Tuning a nanobody against the microcompartment protein CcmK/EutM

The starting design is a 126-residue nanobody that uses all three CDRs to sit on a mostly helical face of CcmK/EutM, a microcompartment protein from Pseudomonadota. The structures and binding effects here all come from computation, and none is an experimental result.

Target: MEKDLARHVIRVAFRNAAELQGLLVLLKEHCSAEEYKVYAAGIASAIDGIGAGLTNKVLSSHPDLAEEIEASLAKYDRLI

Starting nanobody: QVQLQESGGGLVMTGGSLRLSCAVSGRTSFGYIMAWFRQAPGKEREFVSGMSGLTGRTYSADSVKDRFTISRDKTKNTVYLQMNSLKPEDTAVYYCAAGSAVRGSRATNPDYYPYWGQGTQVTVSS

Predicted starting complex, target first:
Amino acid sequence: MEKDLARHVIRVAFRNAAELQGLLVLLKEHCSAEEYKVYAAGIASAIDGIGAGLTNKVLSSHPDLAEEIEASLAKYDRLI
Amino acid sequence: QVQLQESGGGLVMTGGSLRLSCAVSGRTSFGYIMAWFRQAPGKEREFVSGMSGLTGRTYSADSVKDRFTISRDKTKNTVYLQMNSLKPEDTAVYYCAAGSAVRGSRATNPDYYPYWGQGTQVTVSS
């Protein structure tokens, strides 16, 4: 896969994972401990699926993108 | 699923050193942040040190950055916290945590870590 497409796949993967991760704070604030536990496990599983199915596969072919990702997260608190 | 198991806690004198270990099992499918948190009695859980699974870059709280070092042995799938120049205020239960490295500023917020160990006690005496 071309590097420009690889960047796009990674951006989509990170945006969706970040949105799901953001739910953890909201759910913890507004759900019982038992209900939060159920949804948090589901969210963790979904994020792991995005990582295994997209992010890790792209990074195995384009390992140089890892530093680019981390620099963006450090500077902007998100991947842009 | 990721499972975490801490070890290496104990009693140590002020000025001493201690190394904590966190054995990681299960699949880490994303560039996970591995982090150490601690909780003293009557206080909230606070970030100590973390490491990006993507690049190995480390981050530490200002109160420990000159004294504590996080590291990883990828062949053993183990994360370490080397604690030097220990002080009584370092006394706490230390927790290993794992989460996805999707936002930098959220690395210090424990609510973004779905995976936790059971904790190991560190006690620093005079």

Numbering is sequential along each chain, with no antibody scheme applied. CDR1 hydrogen bonds to the target's D48 and N56, while CDR2 gathers around target E70. CDR3 covers the target helix bearing F14, A18, Q21, V25 and K28, and also reaches A44, D48 and the loop residue D77. Each candidate is built on, and compared with, the best design so far, called the template. Mutations are always in the nanobody.

Y112W enlarges a CDR3 tyrosine that lies against target Q21 and V25 and hydrogen bonds to Q21 through its backbone. Predicted binding is about the same, so the template stays. Tryptophan keeps those contacts and adds target G22, but the extra surface apparently counts for little.

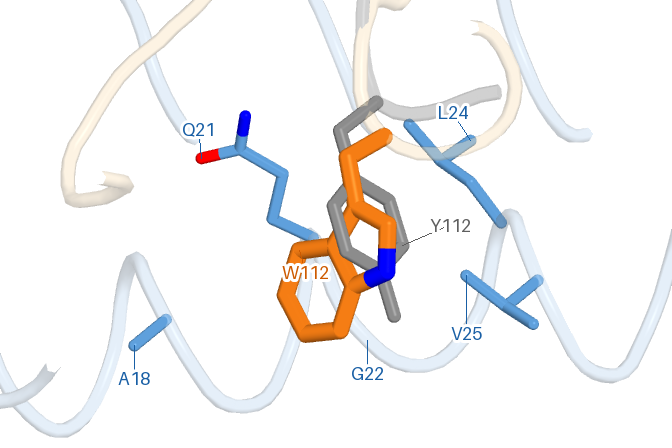
Y112W near target Q21, G22 and V25, with the old side chain gray, the new one orange and target residues blue. Each close-up shows one of several predicted models, with close polar atoms joined by dashes; the text follows the consensus of the predictions, so the two can differ.

D111N removes the charge from a CDR3 aspartate that forms a salt bridge with target K28. There is no real predicted change. Asparagine hydrogen bonds to K28 and leans on target V25, which may make up for the lost charge pair.

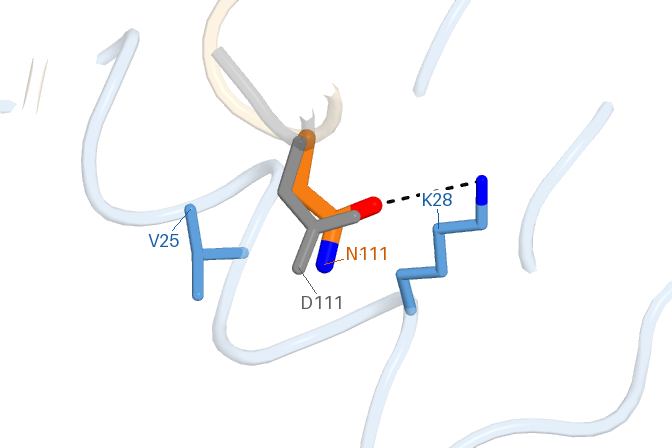
D111N beside target V25 and K28.

Y112D swaps the ring over target Q21 and V25 for a short acid. Predicted binding again holds level. The aspartate only grazes Q21, suggesting that the ring contributes less than its contacts imply.

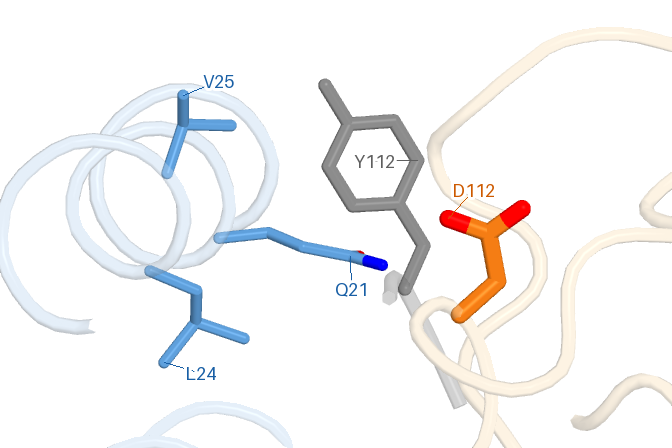
Y112D with target Q21, L24 and V25.

D111E lengthens the acid paired with target K28. The prediction hardly moves, and the starting design remains the template. Glutamate makes the same salt bridge, probably because both side chains are flexible enough to adjust.

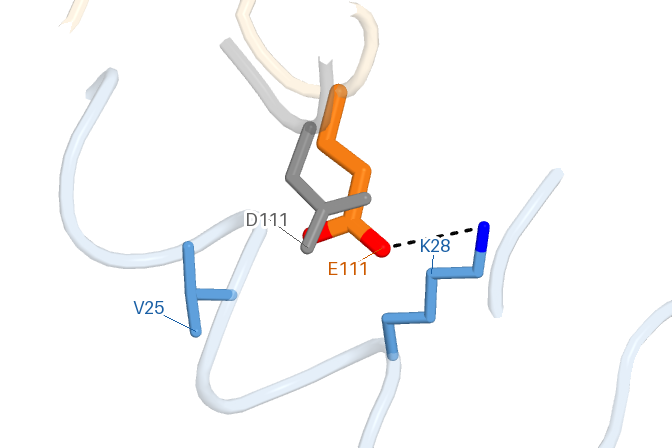
D111E next to target V25 and K28.

P114Y replaces a CDR3 proline that rests on target A44. It is predicted to boost binding and becomes the template. Tyrosine keeps A44 and extends to target L24 and I47, so the likely benefit is covering a hydrophobic patch that proline is too small to span. In CDR2, L54 also picks up target F14.

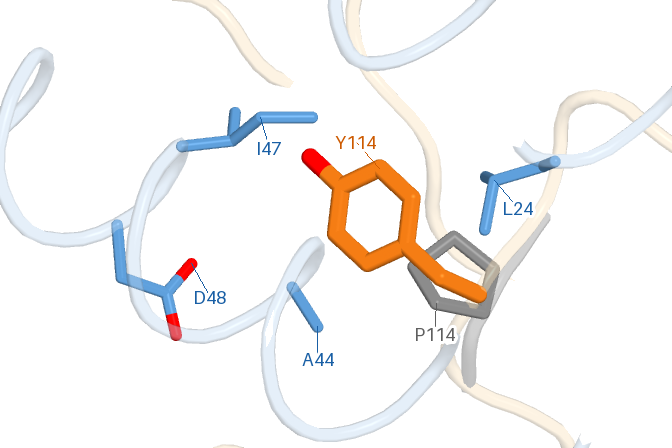
P114Y among target L24, A44, I47 and D48.

S29N changes a CDR1 serine that hydrogen bonds to target N56. Predicted binding stays put, and the mutation is set aside. Asparagine loses the bond and merely brushes target I47, G51, T55 and N56. Contacts also shift in CDR3, where R103 gains a salt bridge to target E70, with no net benefit.

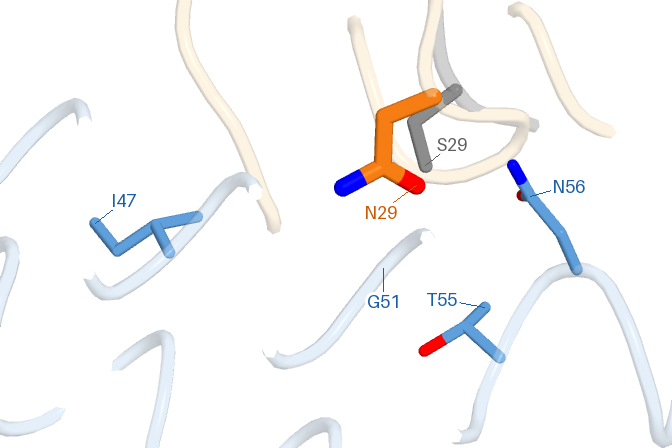
S29N near target I47, G51, T55 and N56.

Another candidate pairs S29N with G104L, changing both that serine at target N56 and a CDR3 glycine whose backbone bonds to target D77. The result is a predicted gain, and both mutations enter the template. N29 still makes only glancing contact, while L104 keeps the backbone bond and settles onto target L73 and A74. Since S29N alone is neutral, this added hydrophobic contact is the likelier cause, though G104L is not tested by itself. The nanobody's R106 also gains a hydrogen bond to the backbone of target A18.

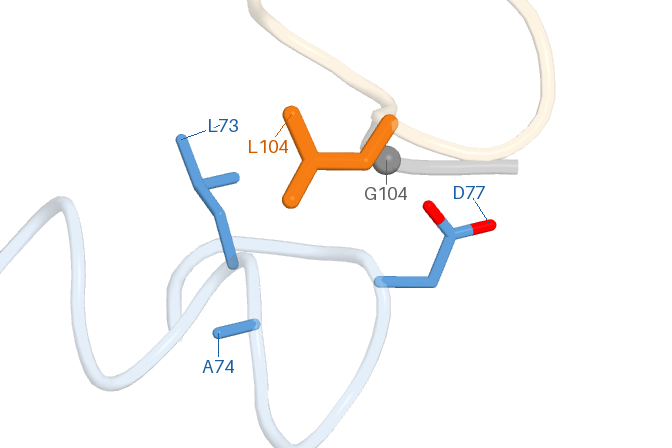
G104L with target L73, A74 and D77.

R106W replaces that CDR3 arginine, which bonds to target Q21 as well as the A18 backbone. This is predicted to diminish binding and is dropped. Tryptophan lies across target A18, Q21 and G22 without either hydrogen bond, and in this template the packing seems not to repay their loss.

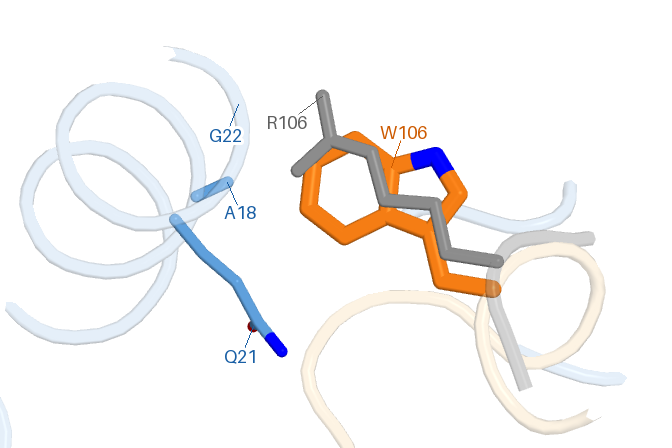
R106W against target A18, Q21 and G22.

G31P and S105G come together. G31 in CDR1 has no consistent target contact, whereas S105 in CDR3 bonds to target D77 through both backbone and side chain. The pair gives a predicted loss, and neither is kept. P31 meets target T55, but its neighbor F30 loses its packing against target N56 and L59, and G105 retains only the backbone bond. Proline may reshape CDR1, or the missing hydroxyl may matter; this candidate cannot separate the two.

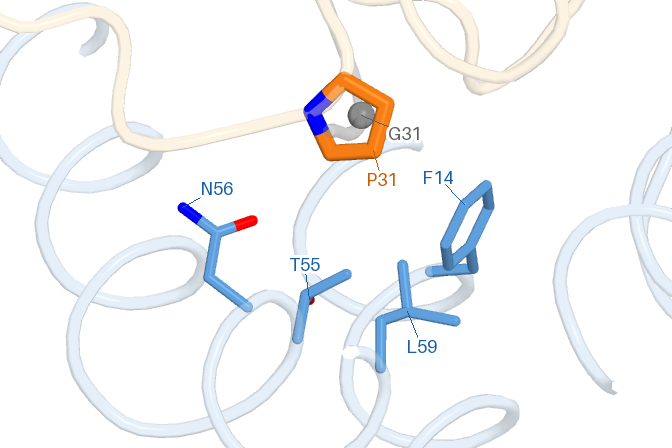
G31P with target F14, T55, N56 and L59.

S52K and T55Y alter two CDR2 residues that hydrogen bond to target E70, with the threonine also touching target A66 and E67. Together they are predicted to diminish binding, so the template stands. K52 finds no lasting partner despite the nearby acids, Y55 only rests against E70, and the nanobody's Y59 loses its own E70 bond. The larger side chains probably disrupt a close-fitting cluster of hydroxyls, though neither can be blamed individually.

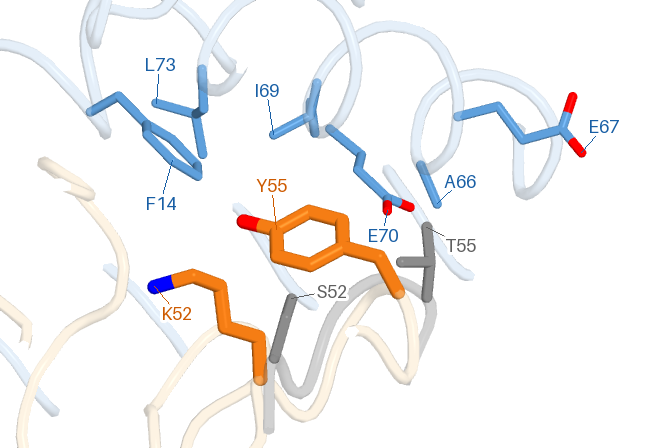
S52K and T55Y near target F14, A66, E67, I69, E70 and L73.

Y32M replaces a CDR1 tyrosine that hydrogen bonds to target D48. A predicted gain follows, making this the new template. Methionine scarcely reaches D48 and no new contacts appear, so the contacts do not explain the result.

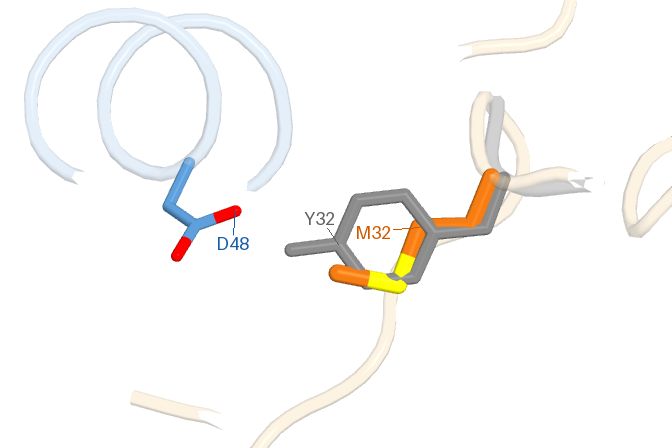
Y32M beside target D48.

R106K keeps the positive charge of the arginine bonded to target Q21 and the A18 backbone. The predicted loss is large, and arginine stays. Lysine holds no stable contact with the target. Charge alone is evidently insufficient: lysine lacks both arginine's branched set of hydrogen bond donors and tryptophan's broad packing surface.

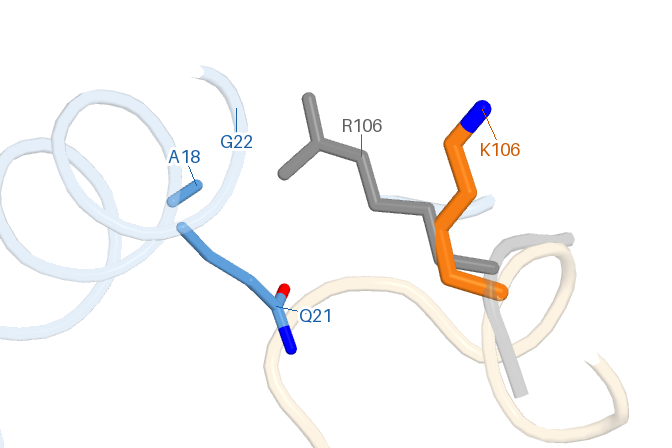
R106K with target A18, Q21 and G22.

S100D and R103K both fall in CDR3. S100 bonds through its backbone to target Q21, and R103 lies against target D77 and R78, close to the latter's like charge. Predicted binding is essentially unchanged, and neither is adopted. D100 keeps the backbone bond and touches target I47, while K103 forms a salt bridge with D77 but remains near R78. The mutations may each be neutral, or they may cancel.

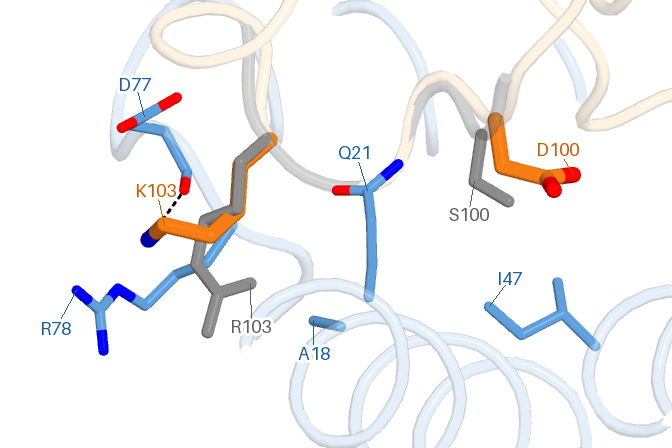
S100D and R103K among target A18, Q21, I47, D77 and R78.

S100A removes the hydroxyl from the serine whose backbone bonds to target Q21. It makes no appreciable predicted difference and is not kept. Alanine preserves the bond, as expected for a contact that needs no side chain.

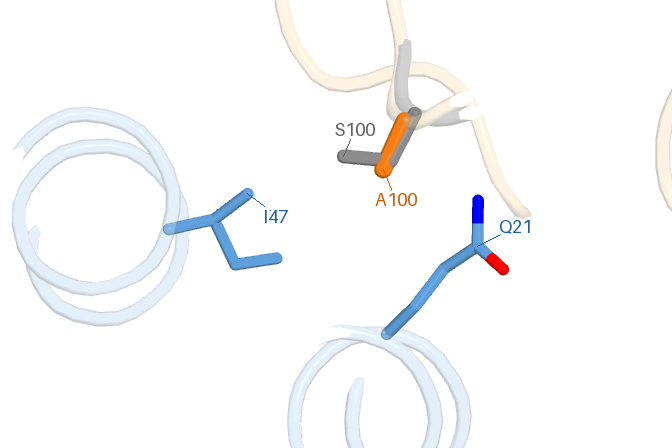
S100A near target Q21 and I47.

G31D adds an acid to CDR1, where glycine now just skims target F14 and T55. The candidate ties with the template in predicted binding and is passed over. Aspartate sits more closely against both residues, and the nanobody's N29 gains hydrogen bonds. Placing a charge beside a hydrophobic ring may offset those additions.

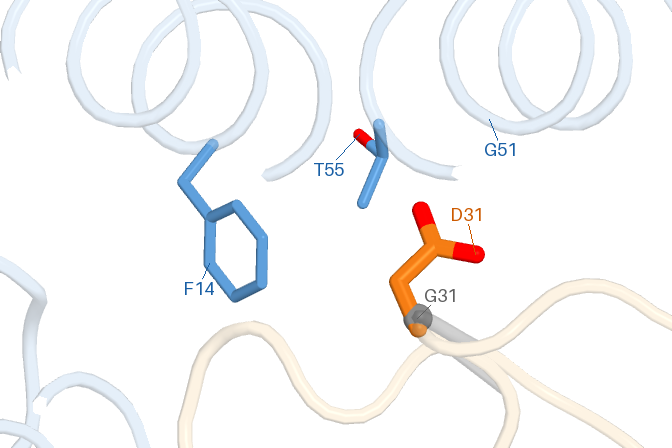
G31D with target F14, G51 and T55.

S100A is then combined with R106W, changing the serine that bonds to target Q21 and the arginine that bonds to Q21 and A18. Predicted binding matches the template, which is retained. A100 keeps its backbone bond, W106 again covers target A18, Q21 and G22, and the nanobody's Y114 and Y115 gain contact with target L24 and A44, respectively. Tryptophan's packing can apparently stand in for arginine's bonds in some settings. Both S100A and Y32M distinguish this from the earlier R106W candidate, so the difference cannot be assigned to either.

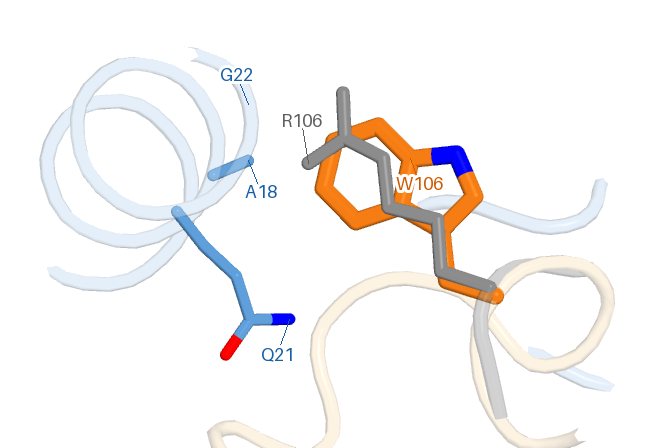
R106W beside target A18, Q21 and G22.

The best design overall carries S29N, Y32M, G104L and P114Y. It shows a large predicted gain over the start, and its interface is modelled with confidence.

Final nanobody: QVQLQESGGGLVMTGGSLRLSCAVSGRTNFGMIMAWFRQAPGKEREFVSGMSGLTGRTYSADSVKDRFTISRDKTKNTVYLQMNSLKPEDTAVYYCAAGSAVRLSRATNPDYYYYWGQGTQVTVSS

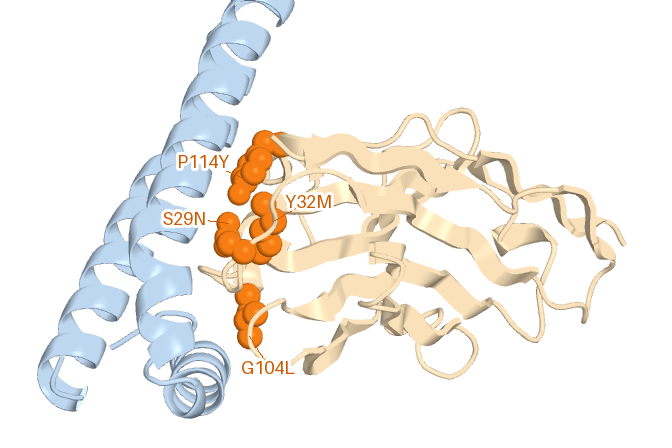
The whole final complex, with the target pale blue, the nanobody pale orange and side chains that differ from the start as orange spheres.

For this target, the predictions favor covering hydrophobic patches from CDR3: an aromatic at 114 over target A44 and I47, and probably leucine at 104 over target L73 and A74. They favor arginine at nanobody position 106, bonding to target A18 and Q21, and keeping the nanobody's S52, T55 and Y59 hydroxyls around target E70. Methionine is preferred to tyrosine at 32 in CDR1, for unclear reasons. Nanobody positions 100, 111 and 112 tolerate the substitutions tried, and extra contacts alone promise no gain. The changes to avoid are lysine at 106 above all, bulky replacements at 52 and 55 together, and G31P paired with S105G, while tryptophan at 106 at best breaks even.